Designing a three-helix minibinder against a phospholipase A2

What stands out at this site is a phenylalanine on the target, ringed by other greasy side chains and within reach of two helices of the binder. The target is phospholipase A2 from Sarcopterygii, an enzyme that cuts membrane phospholipids. The binder is an 85-residue minibinder. Every structure and every verdict on binding below was computed; nothing was measured.

Target sequence: MKLLTCLATIYVLAVAMVHGNMFQYGSMIYVTTRRNILTDYNSYGCYCGTSGRGQPIDATDRCCQKHDCCYERLIAQGCKPKTETYKFHLKQGGISCIASTRKRCEKLICCDLAAALCFRRASKSYKKSNHYYSSSKCTGTKPQC
Starting binder sequence: DDEDVDDRELVKFFRIQLAGAIRQLYELIKGGDNDKARKLLSAIREFSVVFFARFSKGNNEARKRVTLAFTAAMNSFQFRMLQIQ

Folding the sequences together gives this model.
Amino acid sequence: MKLLTCLATIYVLAVAMVHGNMFQYGSMIYVTTRRNILTDYNSYGCYCGTSGRGQPIDATDRCCQKHDCCYERLIAQGCKPKTETYKFHLKQGGISCIASTRKRCEKLICCDLAAALCFRRASKSYKKSNHYYSSSKCTGTKPQC
Amino acid sequence: DDEDVDDRELVKFFRIQLAGAIRQLYELIKGGDNDKARKLLSAIREFSVVFFARFSKGNNEARKRVTLAFTAAMNSFQFRMLQIQ
């Protein structure tokens, strides 16, 4: 067995043990905004794809701060947002949180939908220069959830 | 039963998102922006885990070929990142 093939197998298995919530969140964002979570929102501002500190720098960043708060509420209820899954239809008009009424932790879809709609509302103020924003510039009092 | 419409859209979604990310990764590496390239590569890995887990177990040979080609491409990028260090 070649070393490269063995490392690829170990890498895939190791990645499979990491949470996959970025994929489903990214699909929600794509359907709603047609933007790319990897190239547009990961490491954006002070809250998008980062641990979060200071004041959000713009409307898009505030969407991420609110999304972080939404996940924190589910975590406080015993949910694991990074490993919880949900389904939604990508082609139907409208996406609904109604499926979340059956199970507490499926309310994760509501967090992701709210953030995706928030990103759409904030799209005109989105700035490419705020992508890969330096965390050292993230200052001020962190907003309360 | 017909192929799930959500699965076809998820594969299309994965391909579109990944193509954009790979283009950006290439430009970051070419420009010497190694910290951003590492962050993007890490995000691509995390993004991909659900796709591989969901579609590596399917009986669709085309999906298996795409998964293998993607794995090979990511290993090539990872190898390049190690050499830049």

That phenylalanine is the target's Phe23. In the starting model it was touched by Leu10, Phe13 and Phe14 on binder helix 1 and by Phe47, Val50 and Phe51 on helix 2. Nearby, the target also offered Leu38, the polar Asn36 and the aromatic Tyr132. Each mutant below was built on the current lead, which at first was the starting design.

1. The first mutant carried Leu10→His and Phe14→Leu on helix 1 and Lys36→Phe on helix 2. Leu10 had touched the target's Phe23 and Leu90, Phe14 had touched Phe23, and Lys36 had lain against Tyr132. Together, the changes seemed to hurt predicted binding, and the lead stood. His10 gained Phe88 and a hydrogen bond to Ser27, Leu14 kept Phe23, and Phe36 kept Tyr132 and added Ser43. The binder also shifted, and Ala43 lost Met22. These contacts don't explain the drop, and the three changes can't be separated.

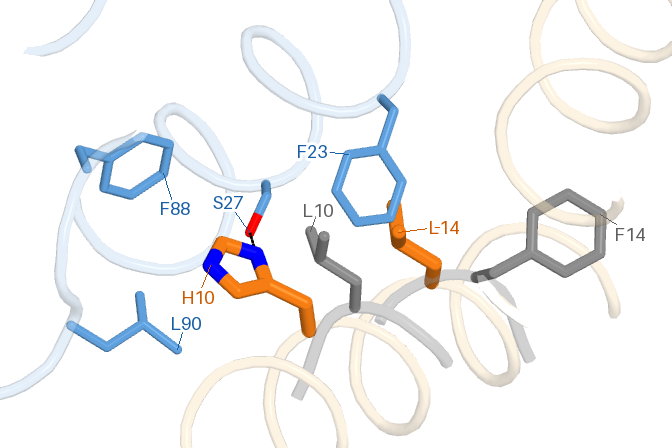
Leu10→His and Phe14→Leu, with the old side chains in gray, the new ones in orange and the target's Phe23, Ser27, Phe88 and Leu90 in blue. These views use one predicted model apiece and draw its polar contacts as dashes; the text counts only contacts that most of the models share.

2. The next mutant combined Glu9→Ile and Leu28→Ala on helix 1 with Gln78→Arg on helix 3. Glu9 had rested on the target's Leu90, while Leu28 and Gln78 had only grazed Tyr132 and Tyr11. Our model estimated that the trio greatly diminished binding, so the lead was kept. The predicted complex was too uncertain for any new contacts to be read, and the cause stays open.

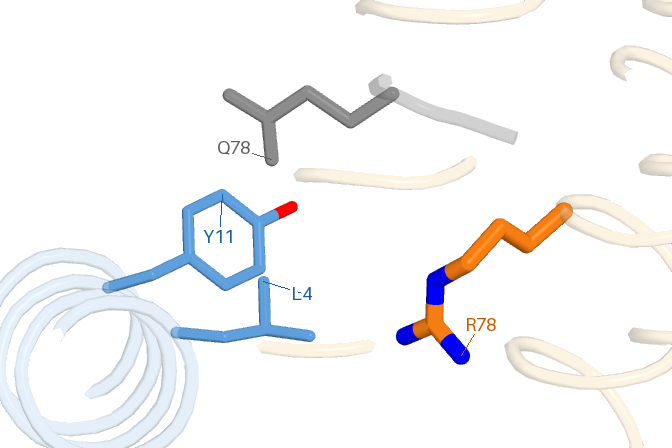
Gln78→Arg, laid onto the earlier design's pose, near the target's Leu4 and Tyr11.

3. Phe47→Leu was tested alone. Phe47, on helix 2, had covered the target's Met22, Phe23, Ile37 and Leu38. With this change, the current lead would be matched, not outperformed, as a predicted binder, so it stayed in place. Leu47 kept all of those neighbors except Ile37. The binder shifted slightly, with Arg54 now touching Phe23 and Val49 losing Ala16. Leucine is smaller but still hydrophobic, which probably suited this greasy patch well enough.

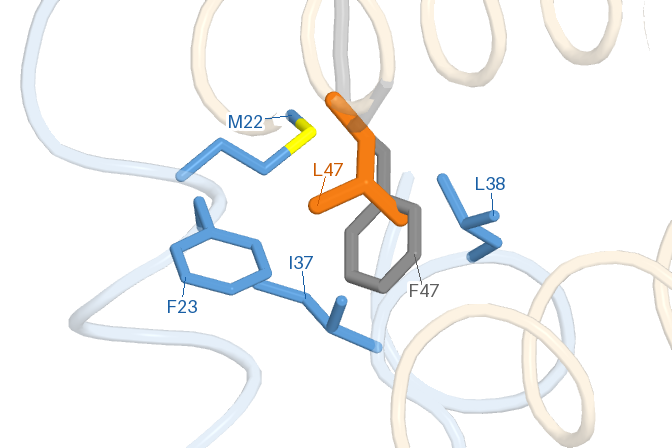
Phe47→Leu beside the target's Met22, Phe23, Ile37 and Leu38.

4. Leu40→Lys was also a single change. Leu40, on helix 2, had sat against the target's Leu38. The change seemed to hurt predicted binding badly, and the lead was retained. No dependable arrangement of the complex emerged, so there were no new contacts to describe. A likely reason is that a charged lysine is a poor partner for a leucine.

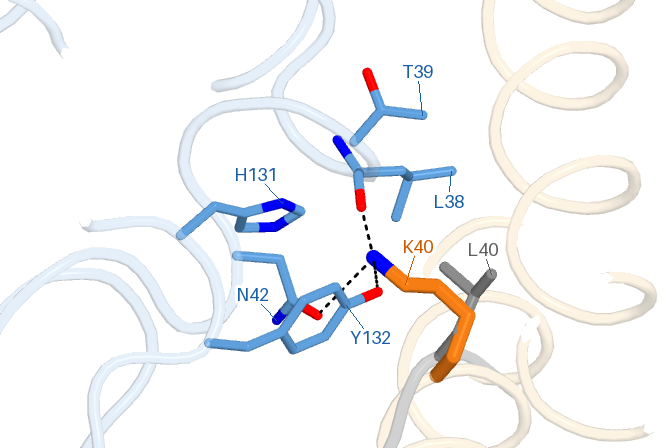
Leu40→Lys near the target's Leu38, Thr39, Asn42, His131 and Tyr132.

5. Gln17→Asn shortened a side chain in the middle of helix 1. Gln17 had touched the target's Asn36, bonded to it through its own backbone, and used its side chain to hydrogen-bond to the backbone of Ile37. Our model estimated that the change diminished binding, and the lead was unchanged. Asn17 kept both links to Asn36 but lost the one to Ile37, and the binder shifted. Asparagine is one carbon shorter, which may be why that bond was lost.

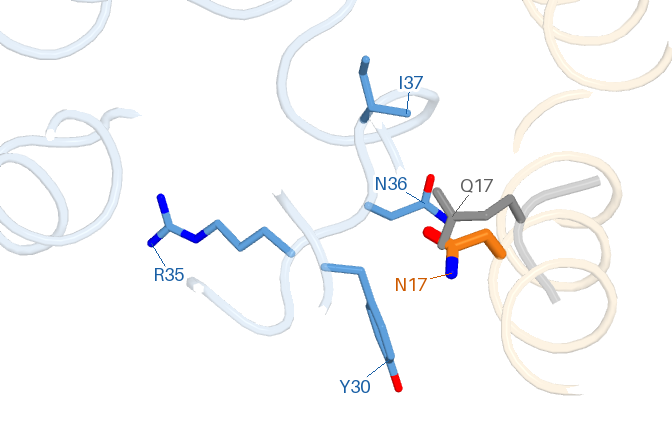
Gln17→Asn near the target's Tyr30, Arg35, Asn36 and Ile37.

6. This mutant joined three helix 2 changes: Lys36→Trp, Leu40→Asn and Phe47→Tyr. Lys36 had touched the target's Tyr132, Leu40 had touched Leu38, and Phe47 had spanned Met22, Phe23, Ile37 and Leu38. Had the trio gone ahead, the current lead would have remained by far the better predicted binder, so it did not. The model again gave no trustworthy placement. The polar asparagine facing Leu38 may have contributed, but the mutant cannot show which change mattered.

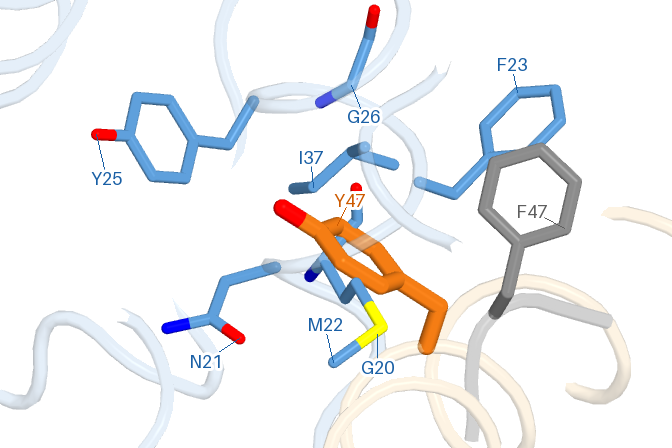
Phe47→Tyr, laid onto the earlier design's pose, near target residues including Gly20, Met22, Phe23 and Ile37.

7. Val50→Ser was made alone on helix 2, where Val50 had touched the target's Gly20 and Phe23. The change seemed to help predicted binding, and the mutant became the current lead, carrying Ser50 forward. Ser50 touched Gly20 and Asn21, and its side chain hydrogen-bonded to the backbone of Phe23. The binder shifted, Gln17 gained a side-chain hydrogen bond to Asn36, and Arg54 came to rest on Phe23. The likely advantage is that serine is small and can form a hydrogen bond that valine's side chain cannot.

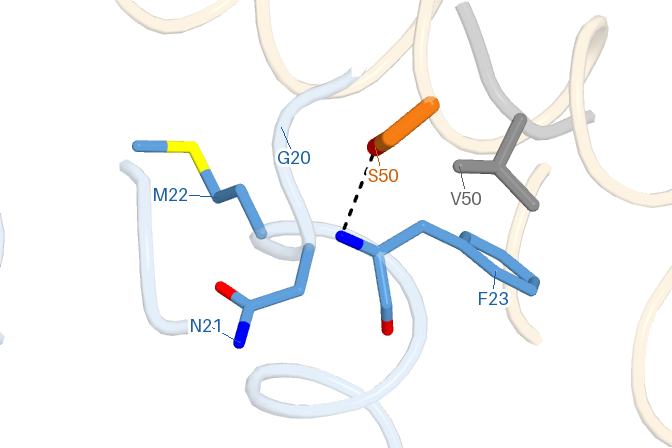
Val50→Ser beside the target's Gly20, Asn21, Met22 and Phe23.

8. On the new lead, Ala21→Gly on helix 1 was joined by Lys36→Glu and Lys39→Leu on helix 2. Ala21 had touched the target's Leu38, and both lysines had lain against Tyr132. Our model estimated that the trio did not change binding, and the lead was kept. Gly21 made only faint contacts, Glu36 stayed on Tyr132, and Leu39 merely brushed Asn42 and Ser43. Ile44 now reached Leu38, which may have offset some of the loss.

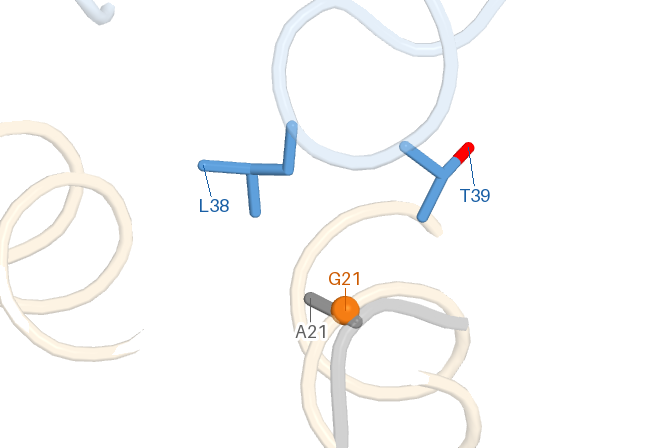
Ala21→Gly near the target's Leu38 and Thr39.

9. Asp6→Leu and Leu10→Lys on helix 1 were combined with Phe47→Thr on helix 2. In the lead, Asp6 touched the target's His89, Leu10 touched Phe23, and Phe47 covered Met22, Phe23, Ile37 and Leu38. With all three, the current lead would be matched as a predicted binder, so it remained. Leu6 kept His89, while Thr47 kept only Phe23. Lys10 left Phe23 for Ser27, Phe88 and Leu90, and hydrogen-bonded to Asn21 and to the backbone of Phe88. As the binder shifted, Phe13 also left Phe23. The new polar bonds may have made up for the lost greasy contact.

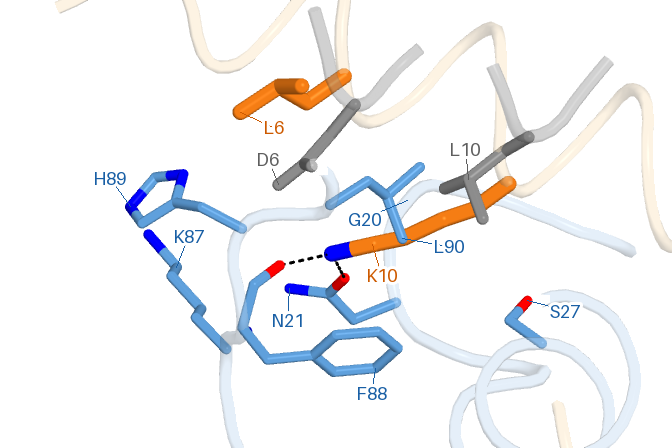
Leu10→Lys and Asp6→Leu near target residues including Asn21, Phe88, His89 and Leu90.

10. Lys39→Met was tested by itself on helix 2, where Lys39 lay against the target's Tyr132. The change seemed not to matter for predicted binding, and the lead stood. Met39 held the same contact. Methionine is also long and flexible, so it probably covered the ring much as lysine had.

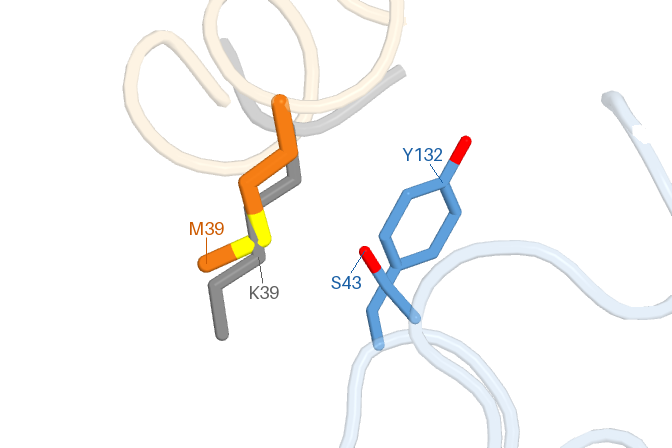
Lys39→Met near the target's Ser43 and Tyr132.

11. Leu82→Ala was a lone change on helix 3, at a position with no lasting contact to the target. Our model estimated that it did not change binding, and the lead was kept. Ala82 made no lasting contact either, which fits a position away from the interface.

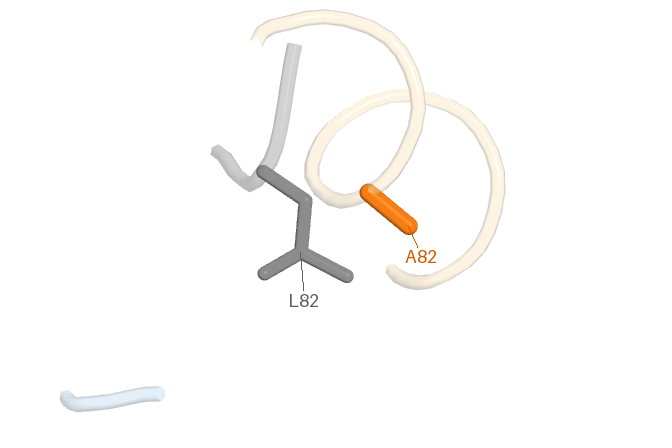
Leu82→Ala, with no target residue close enough to be drawn.

12. This mutant put Asp6→Tyr and Ala21→Met on helix 1 and Val49→Ile on helix 2. Asp6 had touched the target's His89, Ala21 had touched Leu38, and Val49 had touched Val15. If these changes went ahead, the current lead would be by far the better predicted binder, so it was retained. With no reliable pose, the new contacts are unknown. All three side chains grew, so crowding is possible, but no single one can be blamed.

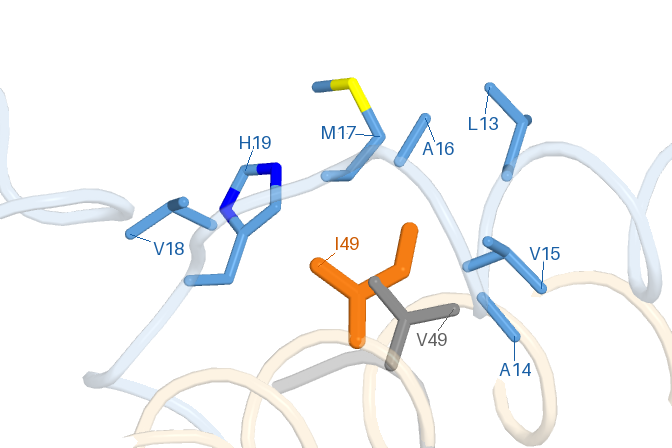
Val49→Ile near target residues including Val15, Ala16 and Val18.

13. Three helix 1 changes came together: Asp6→Glu, Glu9→Asp and Leu28→Ile. Asp6 had touched the target's His89, Glu9 had barely met Leu90, and Leu28 had lain on Tyr132. The set seemed not to matter for predicted binding, and the lead was unchanged. Glu6 and Asp9 held no lasting contact, while Ile28 kept Tyr132. The binder shifted, moving Phe13 from Phe23 to Val31 and bringing Ile16 and Gln17 onto Tyr30. All three swaps preserved charge or greasiness, which may be why little changed.

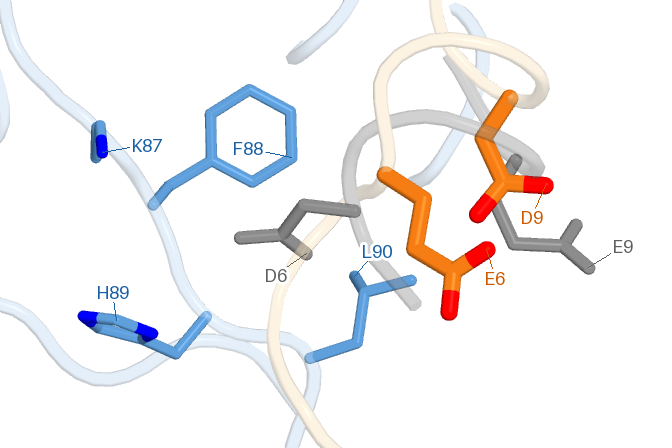
Asp6→Glu and Glu9→Asp near the target's Lys87, Phe88, His89 and Leu90.

14. Glu46→Asn, alone on helix 2, replaced a side chain that touched the target's Met22. Our model estimated that it did not change binding, and the lead stood. Asn46 still touched Met22. In a slightly shifted pose, Asp4 met Lys87, Val5 met Phe88 and Phe70 met Tyr11. The negative charge at position 46 was apparently not essential.

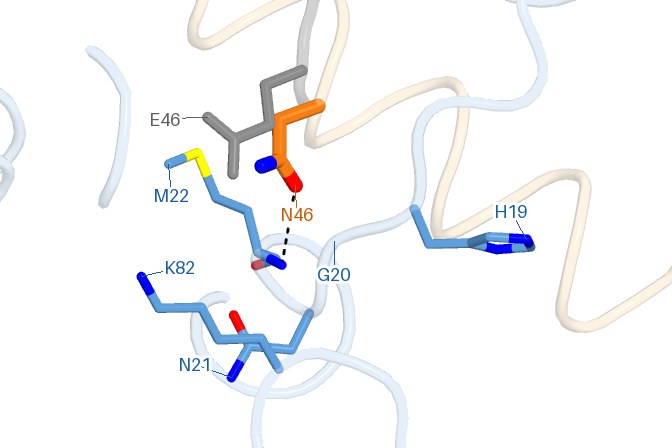
Glu46→Asn near target residues including Asn21, Met22 and Lys82.

15. Asp2→Ser and Phe14→Pro on helix 1 were paired with Ala53→Ser on helix 2. Asp2 had hydrogen-bonded to the target's His89, Phe14 had touched Phe23, and Ala53 had just reached His19. With these changes, the current lead would be much the better predicted binder, so it was kept. Ser2 lost His89, Pro14 touched Val18 and Phe23, and Ser53 only skimmed Thr83. The binder shifted, and both Leu10 and Phe13 came away from Phe23. Proline tends to disrupt helices, a plausible but unisolated cause.

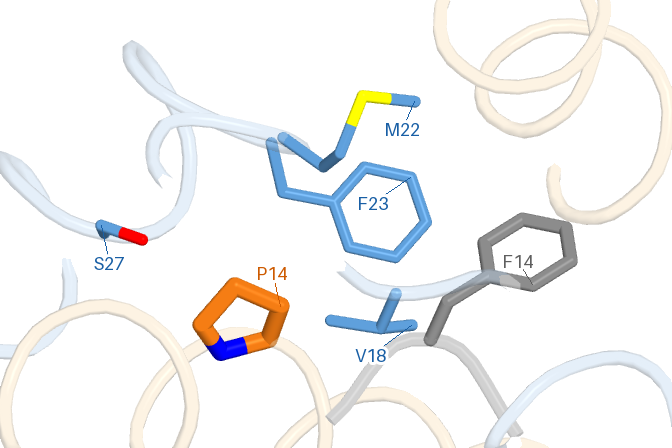
Phe14→Pro, with the old binder laid onto the new pose, near the target's Val18, Met22, Phe23 and Ser27.

16. Leu10→Phe and Leu28→Tyr on helix 1 were combined with Thr67→Lys on helix 3. Leu10 had touched the target's Phe23, Leu28 had touched Tyr132, and Thr67 had made no lasting contact. Together the changes seemed to help predicted binding, and all three were carried into a new lead. Phe10 reached Phe23, Ser27, Phe88 and Leu90, Tyr28 stayed on Tyr132, and Lys67 still touched nothing steadily. Phe13 gained Leu90 and Met74 gained Val12, while Gln24 lost Thr39 and Tyr132, and Arg54 lost Phe23. The larger aromatic ring at position 10 is a likely contributor, though the credit can't be divided.

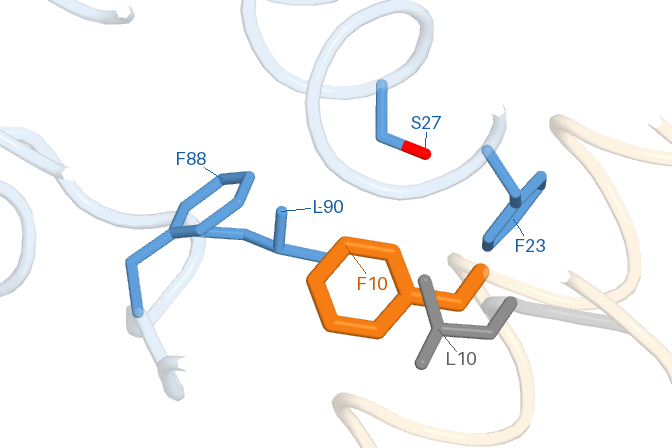
Leu10→Phe beside the target's Phe23, Ser27, Phe88 and Leu90.

This mutant was the best of the run. It differs from the start by Leu10→Phe, Leu28→Tyr, Val50→Ser and Thr67→Lys, and is predicted to bind far better.

Final binder sequence: DDEDVDDREFVKFFRIQLAGAIRQLYEYIKGGDNDKARKLLSAIREFSVSFFARFSKGNNEARKRVKLAFTAAMNSFQFRMLQIQ

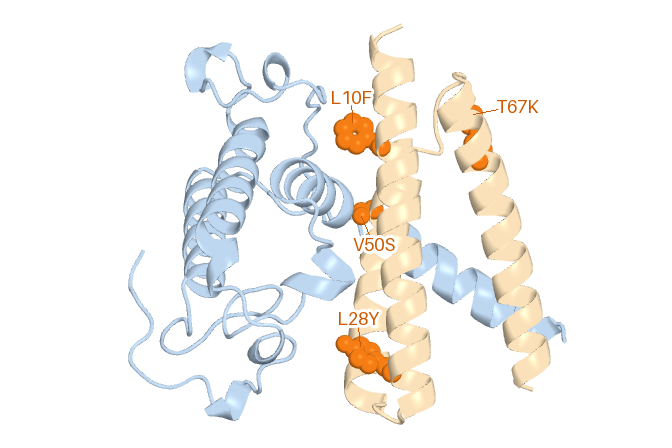
The whole final complex, with the target in pale blue, the binder in pale orange and the side chains that differ from the start as orange spheres.

What does this target want from a binder? The predictions favor a greasy surface around the target's Phe23, with polar groups placed at its edges. Position 10 is best filled by phenylalanine, though that rests on a combined mutant. Position 47 looks more forgiving, since leucine alone matched phenylalanine. Position 40 should stay hydrophobic against Leu38: lysine alone was predicted to be very damaging, and asparagine appeared in another poor mutant.

Two polar positions have the clearest support, because each was tested alone. Position 17 favors glutamine over the shorter asparagine, and position 50 favors small, hydrogen-bonding serine over valine. In the final model, Glu3 also forms a salt bridge with the target's Lys87, and Arg54 hydrogen-bonds to Gln24 and to the backbone of Tyr86.

Facing Tyr132, position 28 accepts tyrosine, and position 39 tolerates either lysine or methionine. Positions 46 and 82 tolerated their single changes as well. It seems prudent to avoid proline at position 14 and larger side chains at positions 21 and 49, but these cautions come from combined mutants and remain tentative.